User: The target is bacterial cold shock protein 2: MQTGTVNRFNKIKGYGFITADTDGKEVFVHFSQVQTQGYKELKEGQRVSYILEHGDRGEFATQVKVID

The starting antibody Fv, with heavy (HC) and light (LC) chains each numbered sequentially, is: VH: EVQLVESGGGLVQPGGSLRLSCAASGFNINMLEMHWVRQAPGKGLEWVASIELHSGEASYADSVKGRFTISADTSKNTAYLQMNSLRAEDTAVYYCARTGFIQNSEGKAVLTIDYWGQGTLVTVSS VL: DIQMTQSPSSLSASVGDRVTITCRASQSISNKLAWYQQKPGKAPKLLIYSASYLLSGVPSRFSGSRSGTDFTLTISSLQPEDFATYYCQQHLSPPTFGQGTKVEIK

The two are predicted to dock like this:
Amino acid sequence: MQTGTVNRFNKIKGYGFITADTDGKEVFVHFSQVQTQGYKELKEGQRVSYILEHGDRGEFATQVKVID
Amino acid sequence: EVQLVESGGGLVQPGGSLRLSCAASGFNINMLEMHWVRQAPGKGLEWVASIELHSGEASYADSVKGRFTISADTSKNTAYLQMNSLRAEDTAVYYCARTGFIQNSEGKAVLTIDYWGQGTLVTVSS
Amino acid sequence: DIQMTQSPSSLSASVGDRVTITCRASQSISNKLAWYQQKPGKAPKLLIYSASYLLSGVPSRFSGSRSGTDFTLTISSLQPEDFATYYCQQHLSPPTFGQGTKVEIK
């Protein structure tokens, strides 16, 4: 379980990036991994928790929750 | 490991139809954009179609609008290109490709086409 | 759509030469440009993304730069395996490619 801040999120394309608290690296997030009611979207500046996963060219987040 | 494997190419007569498949592994296609890019013999790369699966929106090059349809079956992790009313000028190797994310040396992530399949040949000839 | 004008269309060079290939975008694309290498009978291979970042595993003799809407791929000392066709591609949307530059043995 890690925490970070939403850097940017494209509502139309349904993905964005989280700036990780641990090292400041950008972690990919897809809307399908967001655990919120209604439309699964994030806003720039939101605080989130997530599970860090490793892709072949970058890290991505699963089980993303807003924690403000 | 990311892999894209195209299939369904072959010889077809003008006016005919063909359906190409792009089986993806090592990633989930519903999280990224998928593209078809073609290359006629001895020619350069030409973008054909893209699908963005979150919105379901597809886009097409003018040369194929109304004749080609890009689609995907997320349960099979596979993208498709339905090609109708084929013409001789559609003869090409057809590549599928993805837009992926890459974390650079500064820890920033960007989106670009980063993986390609090996292509499948479509020949439109009498 | 954003047009990419790539030059030259071909060039001849010797092993060890410095090679420069340029692309010009028809409008501002920020740094949203990639460079691909393609050898005969093979799929394109990504070399450079975001104008200047080398993909992991790409030799350091390859470099990319941007000045406004002008983008340059440079090979500092050409090697035998570098004889190929190179394409620029803007990745803003929808993707469009330069016409290609064939690098041949002199």
């Amino acid at each position: 379980m890690q925490t970070g801040t939403v850097n940017r999120f494209n509502k139309i394309k349904g993905y964005g990036f989280i700036t990780a608290d641990t090292d400041g690296k950008e972690v990919f997030v897809h809307f399908s991994q967001v655990q919120t009611q209604g439309y699964k979207e994030l806003k720039e500046g939101q605080r989130v928790s997530y599970i860090l996963e490793h892709g072949d060219r970058g890290e991505f987040a699963t089980q993303v929750k807003v924690i403000d | 490991e990311v892999q894209l494997v195209e299939s369904g190419g072959g010889l077809v007569q003008p006016g005919g139809s063909l359906r190409l498949s792009c089986a993806a592994s090592g990633f989930n296609i519903n999280m990224l954009e998928m593209h078809w890019v073609r290359q006629a013999p001895g020619k350069g790369l030409e973008w054909v179609a893209s699908i963005e699966l979150h919105s379901g929106e597809a886009s097409y090059a003018d040369s194929v609008k109304g004749r080609f349809t890009i689609s995907a079956d997320t349960s099979k992790n596979t993208a498709y290109l339905q090609m109708n009313s084929l013409r001789a000028e559609d003869t090409a190797v057809y590549y599928c490709a993805r837009t992926g994310f890459i974390q650079n040396s500064e820890g920033k992530a960007v989106l670009t086409i980063d993986y390609w399949g090996q292509g499948t040949l479509v020949t439109v000839s009498s | 759509d954003i047009q990419m004008t790539q030059s030259p269309s071909s060039l001849s060079a010797s092993v060890g030469d410095r090679v420069t290939i340029t692309c010009r975008a028809s409008q501002s694309i920020s740094n949203k440009l990639a460079w691909y290498q393609q050898k005969p009978g093979k799929a394109p291979k990504l070399l450079i993304y975001s104008a200047s970042y080398l993909l992991s595993g790409v030799p350091s003799r390859f470099s990319g730069s941007r000045s406004g809407t002008d983008f340059t791929l440079t090979i500092s000392s050409l090697q035998p395996e570098d004889f190929a066709t190179y394409y620029c591609q803007q990745h803003l949307s929808p993707p469009t490619f330069g016409q290609g530059t064939k690098v041949e043995i002199k």

Advisor: Every structure and effect on binding here comes from computation, not experiment.

User: What do HC Asp114Glu and LC Leu55Val do?

Advisor: This design is predicted to bind worse than the start, which remains our reference, the best design so far. Originally, LC Leu55 rests against target Arg57 and HC Asp114 grazes it. The edited antibody cannot be placed reliably, so its contacts are unknown.

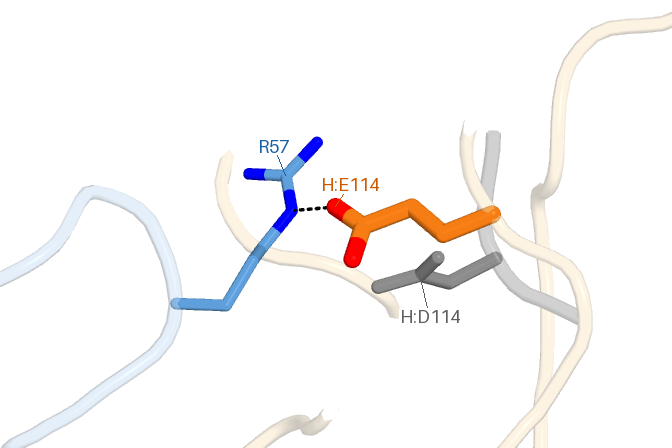
HC Asp114Glu beside target Arg57, with the old side chain gray, the new one orange and target residues blue. Dashes in these pictures mark polar contacts in a single prediction; the text counts only contacts that most of the models share.

User: What about HC Phe101Asp with Tyr115Phe?

Advisor: Predicted binding is far worse, with no dependable structure. HC Phe101 lies against target Phe17, Phe28, Gly58, Glu59 and Phe60, while HC Tyr115 hydrogen-bonds to target Asp56 and Arg57. A carboxylate probably suits that aromatic patch poorly, though losing the tyrosine hydroxyl may also matter.

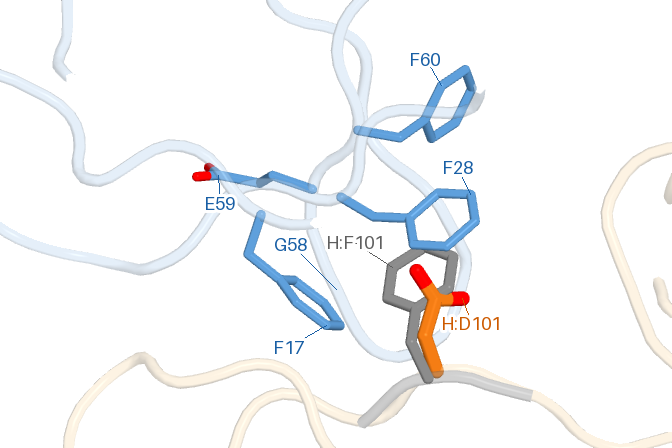
HC Phe101Asp, overlaid on the reference pose, with target Phe17, Phe28 and Phe60.

User: And HC His54Asp with Tyr115His?

Advisor: The pair is predicted to bind worse. HC His54 nestles against target Lys13, Gly14 and Phe31, whereas aspartate only skims that region. HC His115 keeps the hydrogen bond to target Arg57 but loses Asp56. Either smaller side chain may cover too little surface.

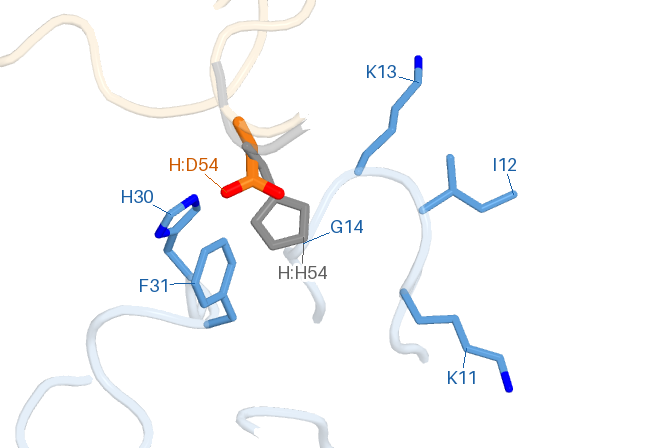
HC His54Asp near target Lys13, Gly14 and Phe31.

User: How do HC Glu52Pro and Ala109Ser fare?

Advisor: This design is predicted to bind better and becomes the reference. HC Pro52 touches target Lys13 as glutamate does, and nearby HC Ser55 gains a hydrogen bond to target Ile12's backbone. HC Ser109 keeps alanine's contacts with target Arg8, Phe17 and Glu26, adding a hydroxyl bond to the Glu26 backbone. That bond, a stiffer CDR-H2 loop, or both could help.

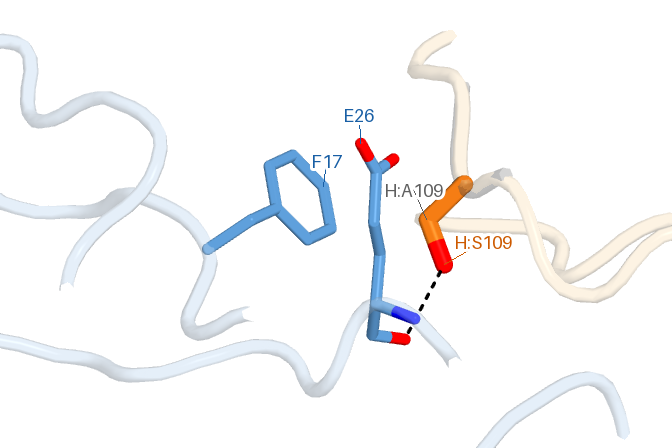
HC Ala109Ser beside target Phe17 and Glu26.

User: What happens with HC Met31Gly and Leu32Ile in CDR-H1?

Advisor: They make predicted binding far worse. HC Met31's contact with target His30 dwindles to a light touch, and HC Ile32 lacks leucine's contact with target Phe28. Lost hydrophobic surface and glycine's flexibility are plausible causes.

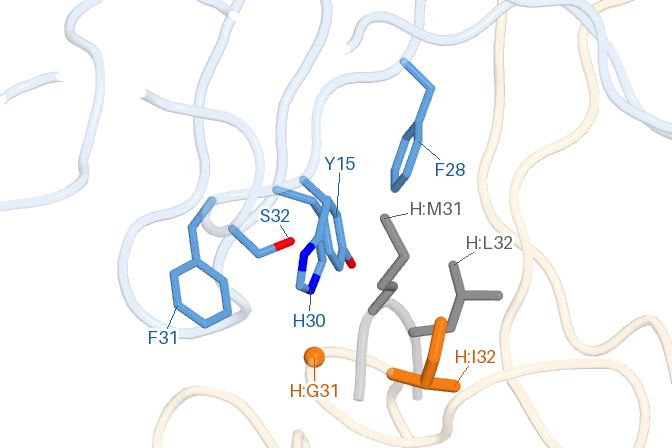
HC Met31Gly and Leu32Ile near target Tyr15, Phe28 and His30.

User: How about HC Ser109Gln with Asp114Ser?

Advisor: It is predicted to bind worse. HC Gln109 reaches target Glu59's backbone but loses the backbone bond to target Arg8. HC Ser114 replaces a salt bridge to target Arg57 with a hydrogen bond. Either added bulk or lost charge could be responsible.

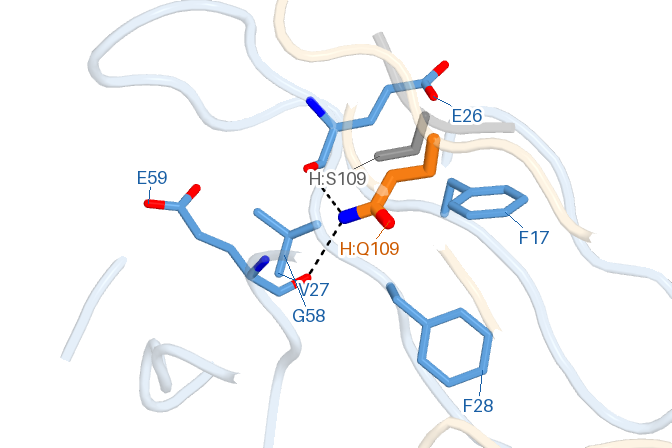
HC Ser109Gln among target Phe17, Glu26 and Glu59.

User: And HC Asn30Thr with Ile102Thr?

Advisor: Predicted binding is worse than the reference's. HC Thr30 retains the backbone hydrogen bond to target His30, and HC Thr102 still leans on target Arg57. The contacts do not explain the decline.

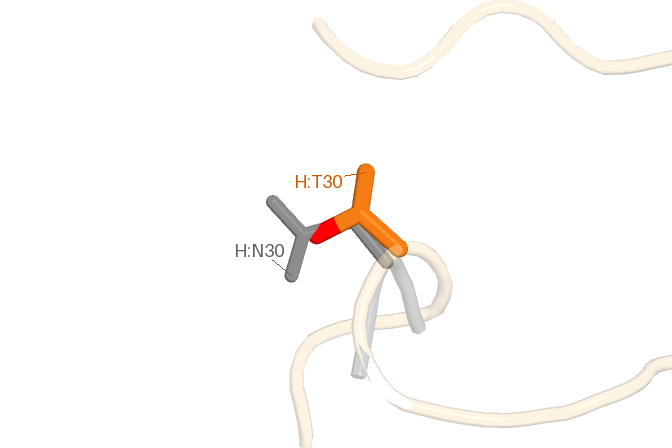
HC Asn30Thr, with no target residue close enough to draw.

User: What do HC Val110Thr and Leu111Glu do?

Advisor: Together they are predicted to bind better, and both enter the reference. HC Thr110 brushes target Arg8 and Phe17, where valine has no lasting contact. HC Glu111 keeps leucine's contact with target Tyr15 but gives up Phe17. Polar side chains may suit the nearby target Arg8 and Lys13, although no new salt bridge appears and neither edit is tested alone.

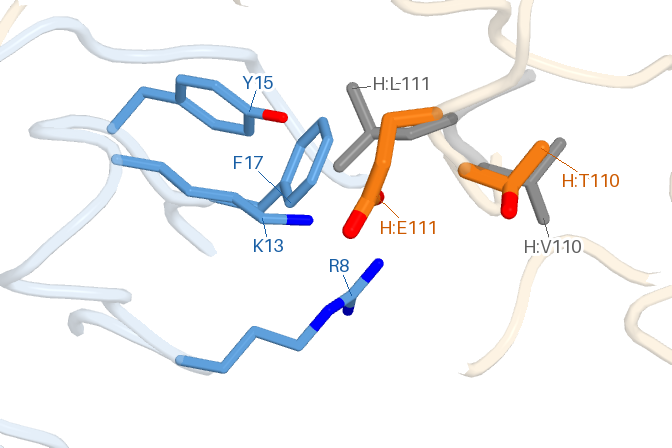
HC Val110Thr and Leu111Glu with target Arg8, Lys13, Tyr15 and Phe17.

User: What about HC Phe101His with Ile102Val?

Advisor: This design is predicted to bind worse. HC His101 still meets target Phe17 and Phe28 but loses Gly58 and Phe60, while HC residue 102 only grazes target Arg57 either way. The smaller, more polar ring probably fills the aromatic patch less well, though valine may contribute.

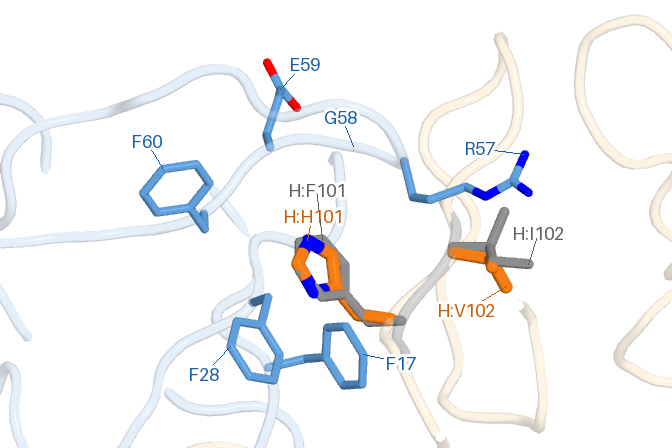
HC Phe101His and Ile102Val near target Phe17, Phe28, Arg57 and Phe60.

User: And HC Gly100Asn alone?

Advisor: It is predicted to bind better, making it the new reference. HC Asn100 lightly touches target Arg57, where glycine makes no stable contact. HC Asn30 and Met31 gain backbone bonds to target His30, and HC Leu32 meets target Tyr15, although HC Tyr115 leaves target Arg57. Replacing flexible glycine may steady CDR-H3 and help seat neighboring CDR-H1.

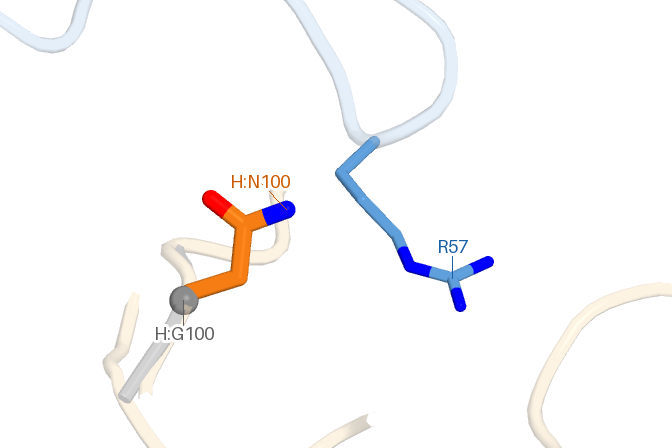
HC Gly100Asn beside target Arg57.

User: How do HC Asn30Tyr and Ile102Trp fare?

Advisor: Predicted binding gets worse. HC Tyr30 trades a backbone hydrogen bond to target His30 for packing. HC Trp102 presses more fully against target Arg57, but HC Asp114 and LC Leu55 lose their packing there. The larger rings may displace useful interactions.

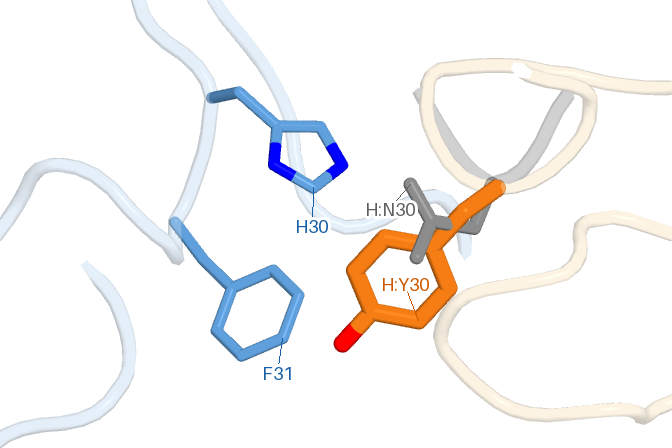
HC Asn30Tyr near target His30 and Phe31.

User: What happens with HC Gln103Arg and Gly107Tyr?

Advisor: The design is predicted to bind far worse, and its placement is uncertain. In the reference, HC Gln103 hydrogen-bonds to target Glu26, Arg57 and Glu59, and HC Gly107 pairs backbone to backbone with target Glu26. Bulkier residues could disrupt this close network.

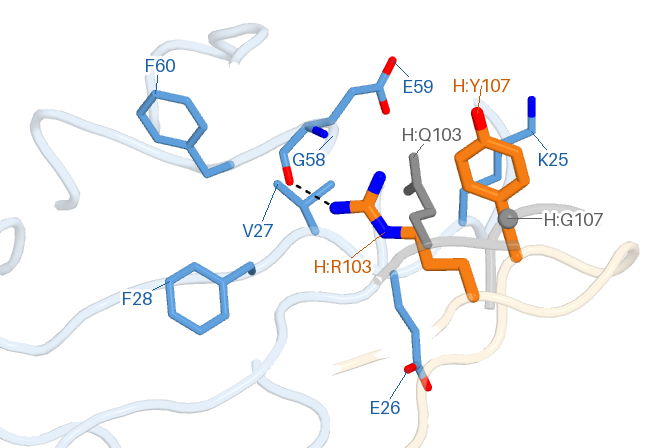
HC Gln103Arg and Gly107Tyr with target Lys25, Glu26 and Glu59.

User: How about HC Met31Pro with Phe101Arg?

Advisor: This pair is also predicted to bind far worse. HC Pro31 still touches target His30 but loses the backbone bond to it and the contact with target Phe28. HC Arg101 retains target Phe17 and Phe28, loses Gly58 through Phe60, and brings positive charge near target Arg57. Repulsion and reduced packing may both contribute.

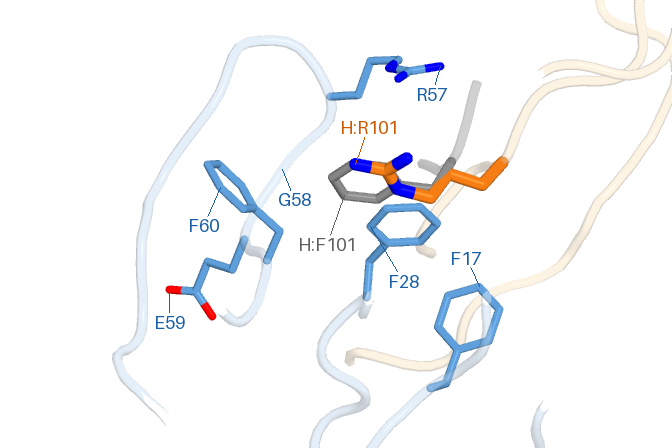
HC Phe101Arg among target Phe17, Phe28, Arg57 and Phe60.

User: What does HC Ser109Asn do?

Advisor: On its own, it makes predicted binding far worse. Asparagine keeps serine's contacts with target Arg8, Phe17 and Glu26. However, HC Met31 loses its bond to target His30, and HC Leu32 leaves target Tyr15 and Phe28. The larger side chain may shift how the antibody sits.

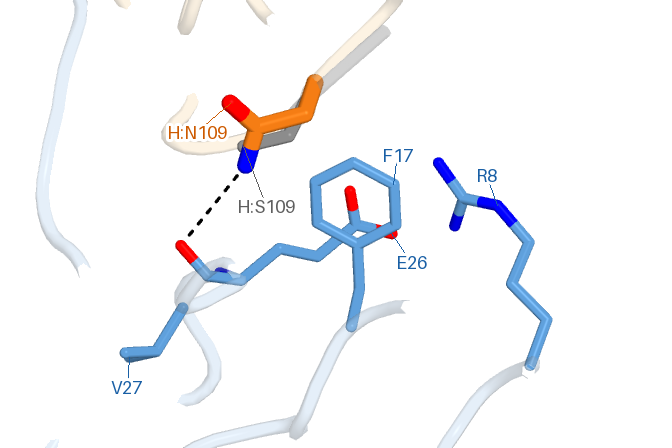
HC Ser109Asn beside target Arg8, Phe17 and Glu26.

User: And HC Ser55Thr?

Advisor: It is predicted to bind about equally well, so the reference keeps serine. Both residues touch target Ile12 and hydrogen-bond to its backbone, suggesting the extra methyl adds little.

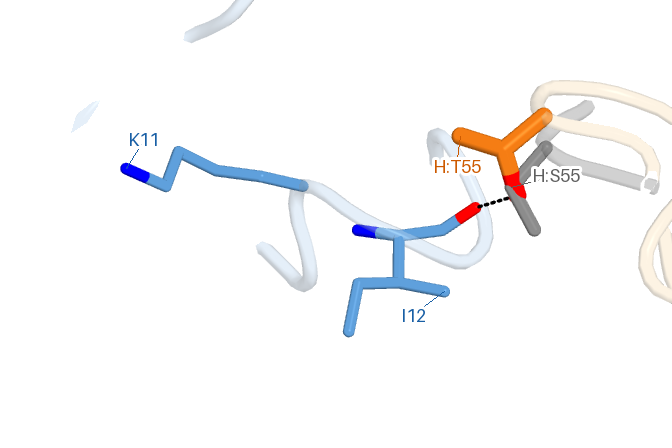
HC Ser55Thr near target Lys11 and Ile12.

User: Which design is best overall, and what does this target want?

Advisor: The best carries HC Glu52Pro, Gly100Asn, Ala109Ser, Val110Thr and Leu111Glu. It is predicted to bind far better than the start, with a confidently modelled interface.

Its sequence is: VH: EVQLVESGGGLVQPGGSLRLSCAASGFNINMLEMHWVRQAPGKGLEWVASIPLHSGEASYADSVKGRFTISADTSKNTAYLQMNSLRAEDTAVYYCARTNFIQNSEGKSTETIDYWGQGTLVTVSS VL: DIQMTQSPSSLSASVGDRVTITCRASQSISNKLAWYQQKPGKAPKLLIYSASYLLSGVPSRFSGSRSGTDFTLTISSLQPEDFATYYCQQHLSPPTFGQGTKVEIK

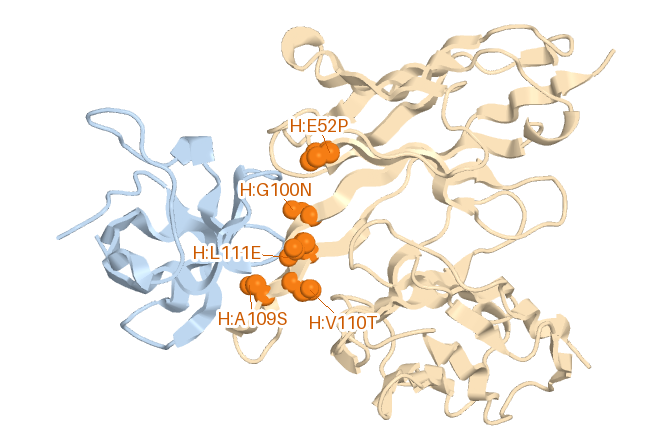
The final complex, with the target pale blue, the binder pale orange and changed side chains as orange spheres.

The predictions favor an interface carried by the HC loops. Phenylalanine at HC 101 covers target Phe17, Phe28 and Phe60, while hydrophobic HC Met31 and Leu32, along with His54, meet neighboring aromatic residues. HC Gln103, Gly107 and a small Ser109 supply hydrogen bonds to target Glu26, and acidic HC Asp114 and LC Leu55 engage target Arg57. Asparagine is preferred to glycine at HC 100, and either serine or threonine serves at HC 55. HC Pro52, Thr110 and Glu111 have support only from paired edits.

The predictions argue against larger amides at HC 109 and, from paired edits, against charged or more polar residues at HC 101, trimming HC 31 or 54, and adding bulk at HC 30, 102, 103 or 107.